# Side-chain preferences of a minibinder for a Brassica DUF4371 protein

The target was a DUF4371 domain-containing protein from Brassica, possibly a single domain of it. Its site was a largely helical surface on which aromatic and aliphatic side chains lay beside several basic ones. The binder was a helical design of 93 residues.

Target sequence: MSVLFIVFKEVKKKNALLGRSFKTNKFKALLNLALSRLSILKNQRQVRCSQAISDVTDLLNLGHHENAYHRVDHVIKDQNTLDVLFFIHGYFTLLLDRVHLLEHNTTHLLRYLTIFKRGI

Starting binder: DEEEELKKDIEIFEKRADYVDPQIKILIYLAILALALAIGDDEKFEETYEKAKDFVEEVKEEVEEEEEDDEDDEGLIETAEDFLEVLEEMYED

The two are predicted to dock like this:
């Protein structure tokens, strides 16, 4: 029996006294909205990254190597952003699928998050 | 141990927060808060909650100063404010 299970059980007892079970449905709705916003941001960055790659190609063909190097920096930044969005999307998706575990046992949620990180 | 792995994920998010656009940084703060709540790290939650509230307000002021046709930014801010409210309610008790 982990300390996290005991702590989560105490939080759940207080939430039950205050009728907080409906907050789970609000949390689900917020996770869905956040995932929708992530999808929009991911698409925007993918388009920007593709355009930046095209710009680098054009600059190299024109012999403007220093300008091309500056534009490659944009590609790297956009790729780093896409990596962050991938991880956030993964955690929010797991939370959405397992939100009922927050009501019962935090340890199971931790195991799902850890398995997601390791299993791929 | 599962708690230590999630603490490492929080550290990674914190390091990357300074290198991303404001919209992404808001999402990073929300992810950190959700993870801190899940592992019971009260100090991280309280610290990050204050930073997230301050940052969302800062971004909200910037969006209000720009063209009003950018509904995606306004929608993200409203979502973030609601998310912060729900997270804090889950944390308080």
């Amino acid at each position: 029996m982990s300390v996290l299970f005991i702590v989560f059980k105490e939080v759940k007892k207080k939430n039950a006294l205050l009728g907080r079970s409906f907050k789970t449905n609000k949390f689900k709705a917020l996770l869905n909205l956040a995932l929708s916003r992530l999808s929009i941001l991911k698409n925007q960055r993918q388009v920007r990254c593709s355009q930046a790659i095209s710009d680098v190609t054009d600059l190299l063909n024109l012999g403007h190597h220093e300008n091309a190097y500056h534009r490659v920096d944009h590609v790297i930044k956009d790729q780093n952003t896409l990596d962050v969005l991938f991880f956030i999307h993964g955690y929010f998706t797991l939370l959405l699928d397992r939100v009922h575990l927050l009501e019962h046992n935090t340890t199971h949620l931790l195991r799902y998050l850890t398995i997601f990180k390791r299993g791929i | 141990d599962e708690e230590e792995e999630l603490k490492k994920d929080i550290e990674i998010f914190e390091k990357r927060a300074d290198y991303v656009d404001p919209q992404i940084k808001i999402l990073i703060y929300l992810a950190i808060l959700a993870l801190a709540l899940a592992i019971g790290d009260d100090e991280k939650f309280e610290e990050t909650y204050e930073k997230a509230k301050d940052f969302v307000e800062e971004v909200k002021e910037e969006v209000e100063e720009e063209e009003e046709d950018d509904e995606d930014d306004e929608g993200l801010i409203e979502t973030a404010e609601d998310f912060l409210e729900v997270l804090e309610e889950m944390y308080e008790d």

All structures and binding outcomes described here were computed, and none was measured in the laboratory. Each variant was compared with the current lead, initially the starting binder.

## The helical contact surface

The first variant changed G to S at position 75 and V to T at position 86, both in binder helix 4. G75 had grazed target R37, while V86 had packed against target K26, F27 and L30. The pair was predicted to be tolerated, leaving the lead unchanged. S75 made no steady contact, and T86 kept F27 and L30, probably because threonine is shaped much like valine.

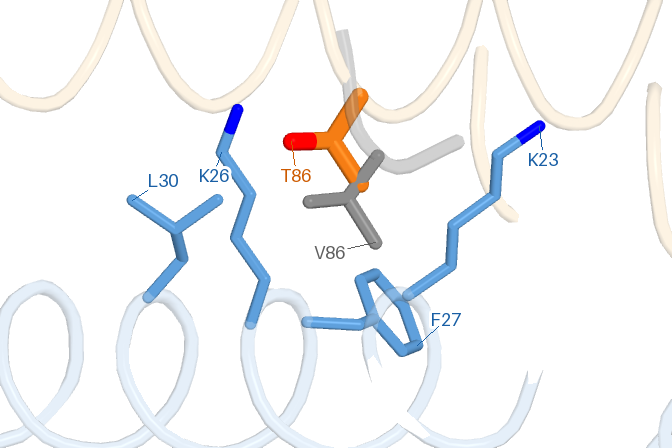
V to T at position 86 beside target K23, K26, F27 and L30, with the old side chain gray, the new one orange and target residues blue. These views use one predicted model apiece and draw its polar contacts as dashes; the text counts only contacts that most of the models share.

In helix 1, D to R at position 9 accompanied F to H at position 13. D9 had formed a hydrogen bond to target Y91 and a salt bridge to K117, and F13 had rested on target F87, I88 and Y91. Predicted binding was reduced. The binder shifted, placing R9 on F87 and H13 on V84 and F87. Losing D9's polar contacts, or bringing polar histidine into a hydrophobic patch, may have been responsible.

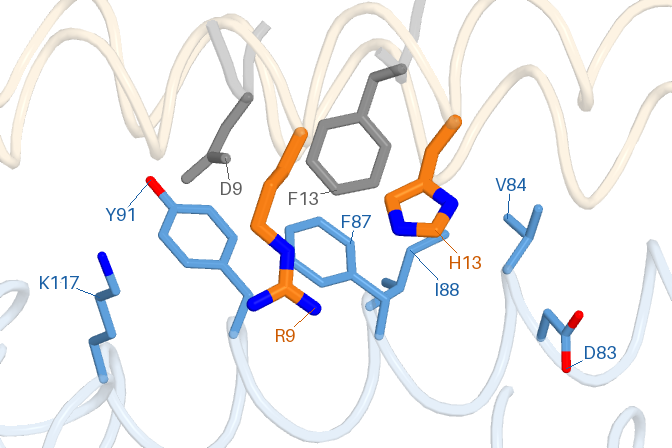
F to H at position 13 and D to R at position 9, near target V84, F87, I88, Y91 and K117.

Next came L to W at position 30 in helix 2 and D to H at position 93, the binder's C-terminus. The leucine had only brushed target F92, and the aspartate target K14, N15 and R20. Computed binding went down sharply, and no reliable bound arrangement emerged. Such faint original contacts did not explain the loss, although tryptophan may have been too bulky.

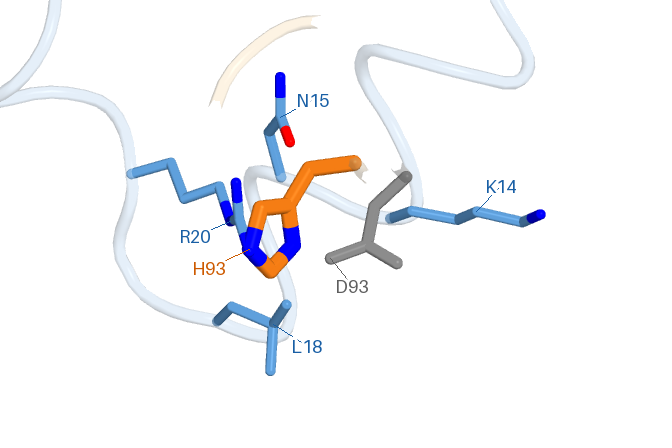
D to H at position 93 near target K14, N15, L18 and R20, with the variant laid onto the earlier pose.

L to I at position 27 in helix 2 was paired with V to A at position 86. L27 had packed on target L38, and V86 on target K26, F27 and L30. Predicted binding was weaker. I27 kept L38 and added I88, but A86 scarcely reached L30. Alanine may have been too small, or isoleucine's branching near the backbone may have fitted poorly.

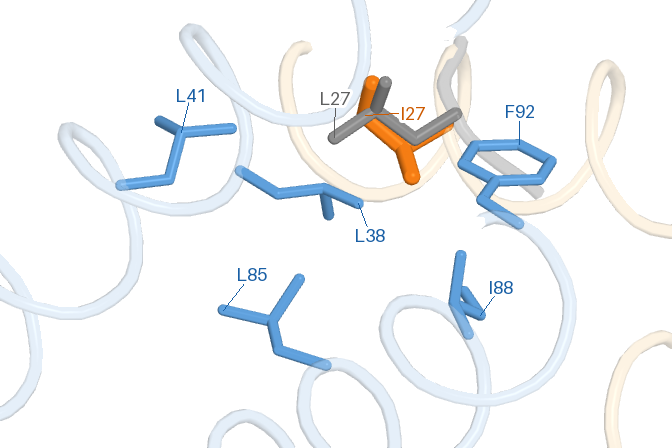
L to I at position 27 among target L38, L41, L85, I88 and F92.

Another variant introduced E to D at position 5 and L to I at position 76. E5 had formed a salt bridge with target R118, and L76 had lain against target R37. Predicted binding was essentially unchanged. The shorter D5 lost the bridge and only skimmed T114 and K117, while I76 packed on L41, suggesting that neither original contact was essential.

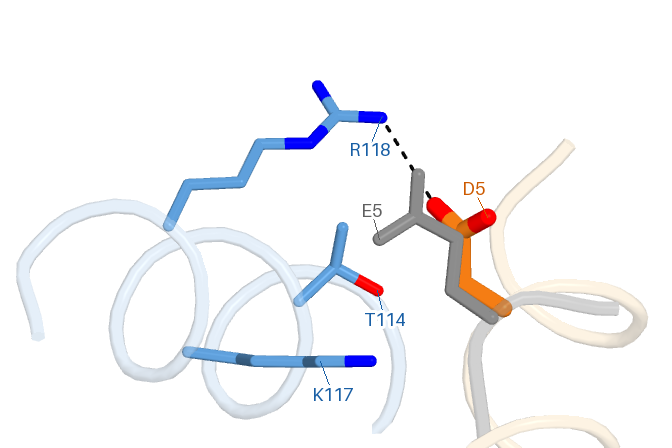
E to D at position 5 near target T114, K117 and R118.

L to V at position 27 was then combined with V to W at position 86, altering the contacts with target L38 and with target K26, F27 and L30, respectively. This was predicted to be severely damaging, and the binder could not be placed with confidence. Shortening one packed side chain while greatly enlarging another plausibly spoiled the fit.

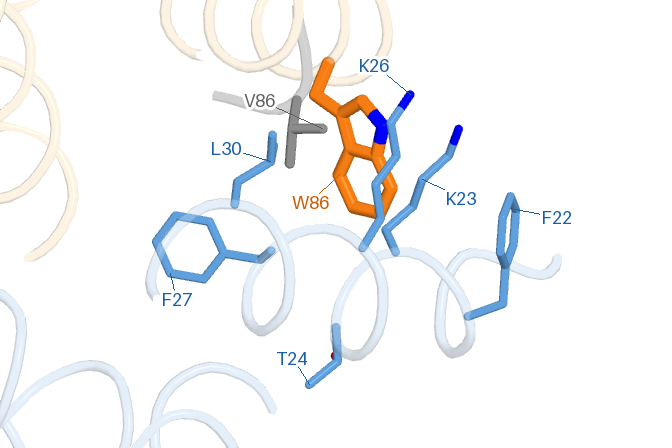
V to W at position 86 near target K23, K26, F27 and L30, with the variant laid onto the earlier pose.

## Charged edges and aromatic patches

D to N at position 21 was tested with M to Q at position 90. Binder D21, in the loop before helix 2, had formed salt bridges with target R45 and R48, whereas M90 in helix 4 had lightly touched target N15 and L102. Predicted binding was far weaker, with no dependable model of the complex. Neutral asparagine cannot form salt bridges, which offered a likely explanation, though the more polar Q90 could also have contributed.

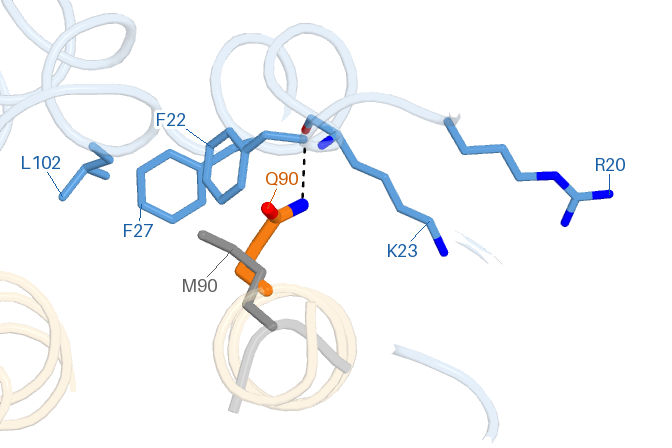
M to Q at position 90 near target R20, F22, K23, F27 and L102.

The following variant carried R to M at position 16 and D to E at position 21. R16 had packed on target V84, and D21 had paired with target R45 and R48. Computed binding went down. M16 contacted V84 and F87, and E21 kept both salt bridges but came close to target D78. The longer acid may have met repulsion there, although the loss of arginine could not be excluded as a cause.

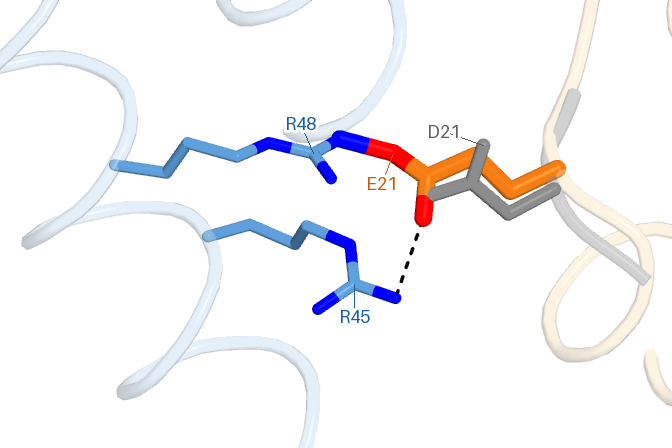
D to E at position 21 beside target R45 and R48.

F to L at position 13 was introduced with A to E at position 38, in helix 2. F13 had contacted target F87, I88 and Y91, while A38 had been at the fringe of target L4, T106, L109 and L110. Predicted binding was greatly improved, and this variant became the current lead. L13 retained F87, and E38 packed on target M1 and accepted a hydrogen bond from Y91. Binder D9 lost its own bond to that tyrosine, and binder A34 now packed against it. The smaller leucine may have let Y91 settle against helix 2, but neither mutation was tested alone.

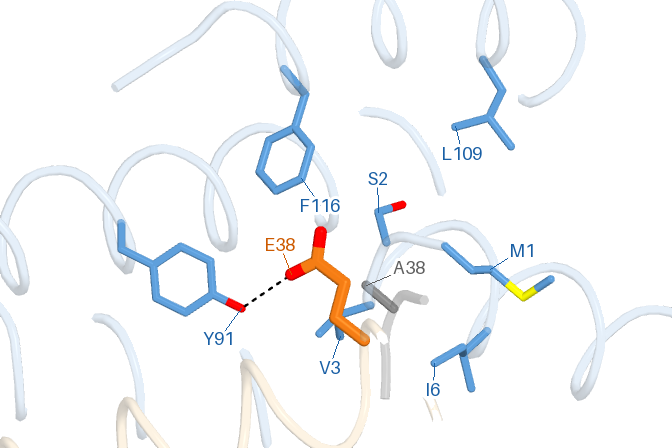
A to E at position 38 near target M1, Y91, L109 and F116.

On this new lead, D to S at position 82 was paired with M to F at position 90. D82 had packed on target L30, and M90 by now lay on target F27. The mutations were predicted to be tolerated, without displacing the lead. In a shifted pose, S82 kept L30 and F90 contacted K23 and F27, suggesting that position 90 had room for a larger hydrophobic side chain.

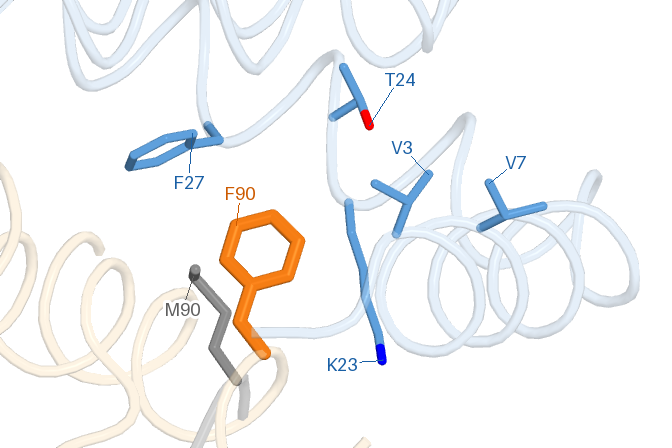
M to F at position 90 near target V3, V7, K23, T24 and F27.

I to Y at position 12 and E to F at position 81 replaced residues in helices 1 and 4 that had made no steady target contact. Predicted binding was stronger, and both mutations entered the current lead. The binder shifted, with Y12 packing on target F87 and L13 gaining target I88, although R16 lost a salt bridge to target D83. Aromatic packing by Y12 was the most direct explanation, but F81, still without a steady contact, may have acted indirectly.

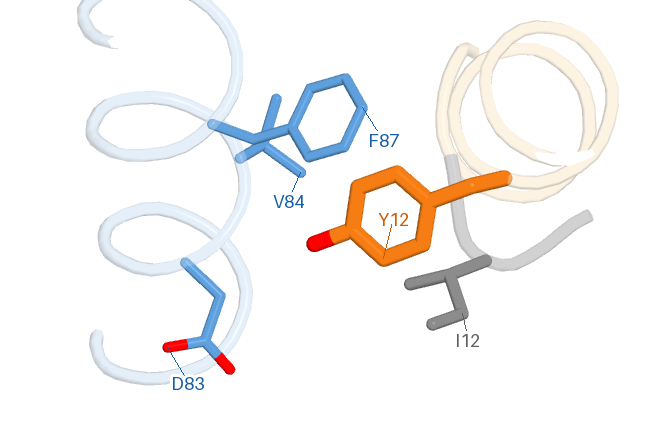
I to Y at position 12 beside target D83, V84 and F87.

## Binder helices 2 and 4

Within helix 2, L to Y at position 30 was combined with L to I at position 35. Binder L30 had grazed target F92, while L35 had packed on target Y91 and made a backbone hydrogen bond with it. The pair was predicted to be damaging. Those contacts survived, but binder D72 lost target R37 and binder D82 lost target L30. The bulkier or differently branched side chains may have disturbed the neighbouring helix 4.

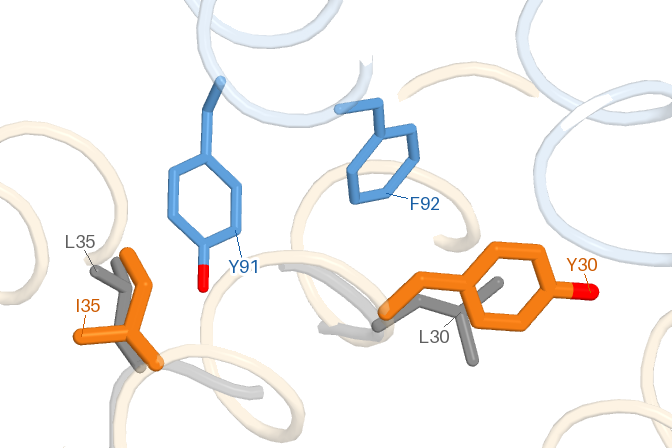
L to I at position 35 and L to Y at position 30, near target Y91 and F92.

L to I at position 27 returned, now with D to E at position 93. L27 had rested on target L38, and D93 had made marginal contact with target R20. Predicted binding was reduced. The pose shifted, I27 again added I88, and E93 formed a salt bridge to K23. These added contacts did not explain the decline, but a second loss involving I27 hinted that leucine's shape suited the site better.

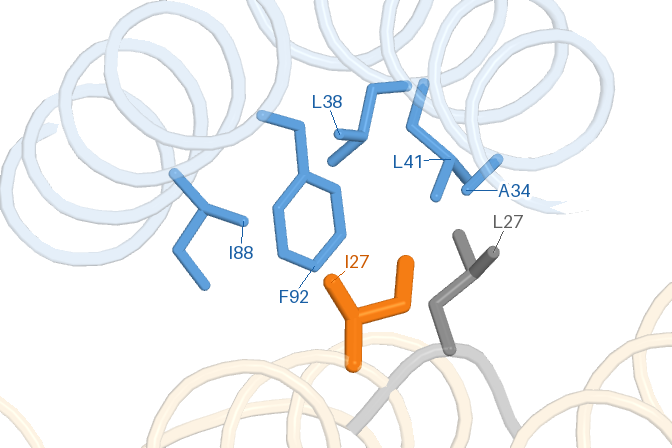
L to I at position 27 among target A34, L38, L41, I88 and F92.

In helix 4, T to Y at position 79 accompanied E to F at position 89. T79 had packed on target L33, and E89 had just reached target K23. Predicted binding was about the same. Y79 packed on target L30, L33 and A34 and hydrogen-bonded to the L30 backbone, while F89 lay on R20 and K23. However, the binder shifted and lost contacts, including the salt bridge from its E85 to target K26, so gains and losses may have cancelled.

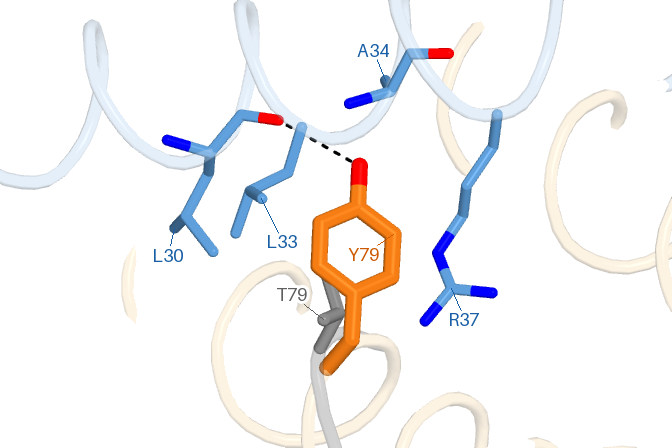
T to Y at position 79 near target L30, L33, A34 and R37, with the old binder laid onto the new pose.

L to M at position 27 was tested with F to S at position 83. L27 had contacted target L38, while F83 had nestled among target F27, L30, L31 and F92. Computed binding went down steeply. M27 reached A34, L38 and I88, but S83 only skimmed L30, and binder A31 and E85 lost target I88 and K26, respectively. Removing a ring from this hydrophobic cluster was the likeliest cause, though methionine may have shared in the effect.

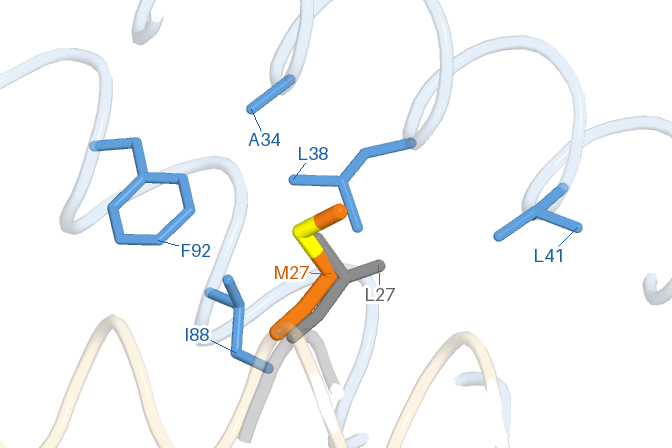
L to M at position 27 among target A34, L38, L41, I88 and F92.

L to A at position 33 was paired with D to S at position 82. Binder L33 had lacked a steady target contact, and D82 had packed on target L30. Predicted binding was effectively unchanged, and the lead was retained. A33 made no steady contact and S82 again kept L30, suggesting that position 82 did not need its charge. New contacts elsewhere, including a salt bridge from binder D9 to target R118, brought no evident benefit.

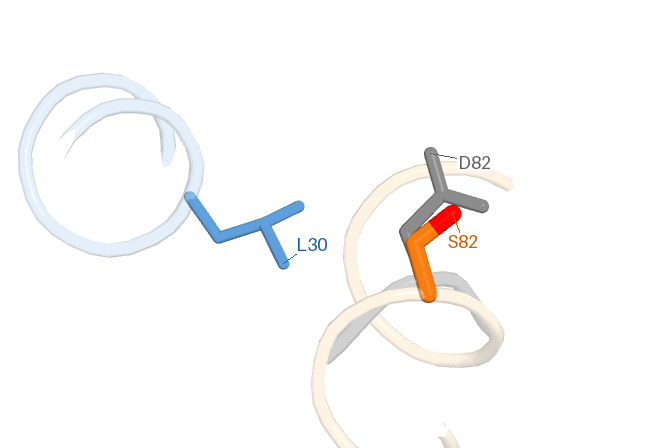
D to S at position 82 beside target L30, with the old binder laid onto the new pose.

## The interface as a whole

The best design carried I to Y at position 12, F to L at position 13, A to E at position 38 and E to F at position 81. Its predicted binding was far stronger than that of the starting binder, and its interface was modelled with confidence.

Final binder: DEEEELKKDIEYLEKRADYVDPQIKILIYLAILALALEIGDDEKFEETYEKAKDFVEEVKEEVEEEEEDDEDDEGLIETAFDFLEVLEEMYED

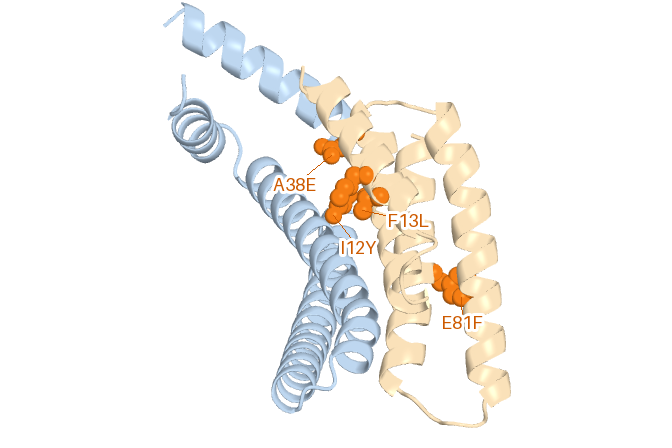
The final complex, with the target pale blue, the binder pale orange and side chains that differ from the start as orange spheres.

Because mutations came in pairs, individual preferences remained inferences. The predictions favored hydrophobic cover over two neighbouring target patches. Binder Y12 and L13 covered target F87 and I88, with L27 on target L38 and L35 on target Y91. Across target F27, L30, L31 and F92, the favored arrangement was a large hydrophobic ring at binder position 83, flanked by a valine-sized residue at 86 and methionine or phenylalanine at 90.

Around these patches, the predictions favored a short acid at binder position 21, facing target R45, and glutamate at 38, which in the final model engaged target Y91 and R98. Positions 5, 33, 75, 76, 79, 82 and 89 accepted the substitutions tried. They disfavored variants that replaced L27, neutralized or lengthened D21, altered D93, put large aromatics at 30 or 86, or placed polar residues at 13, 83 or 90.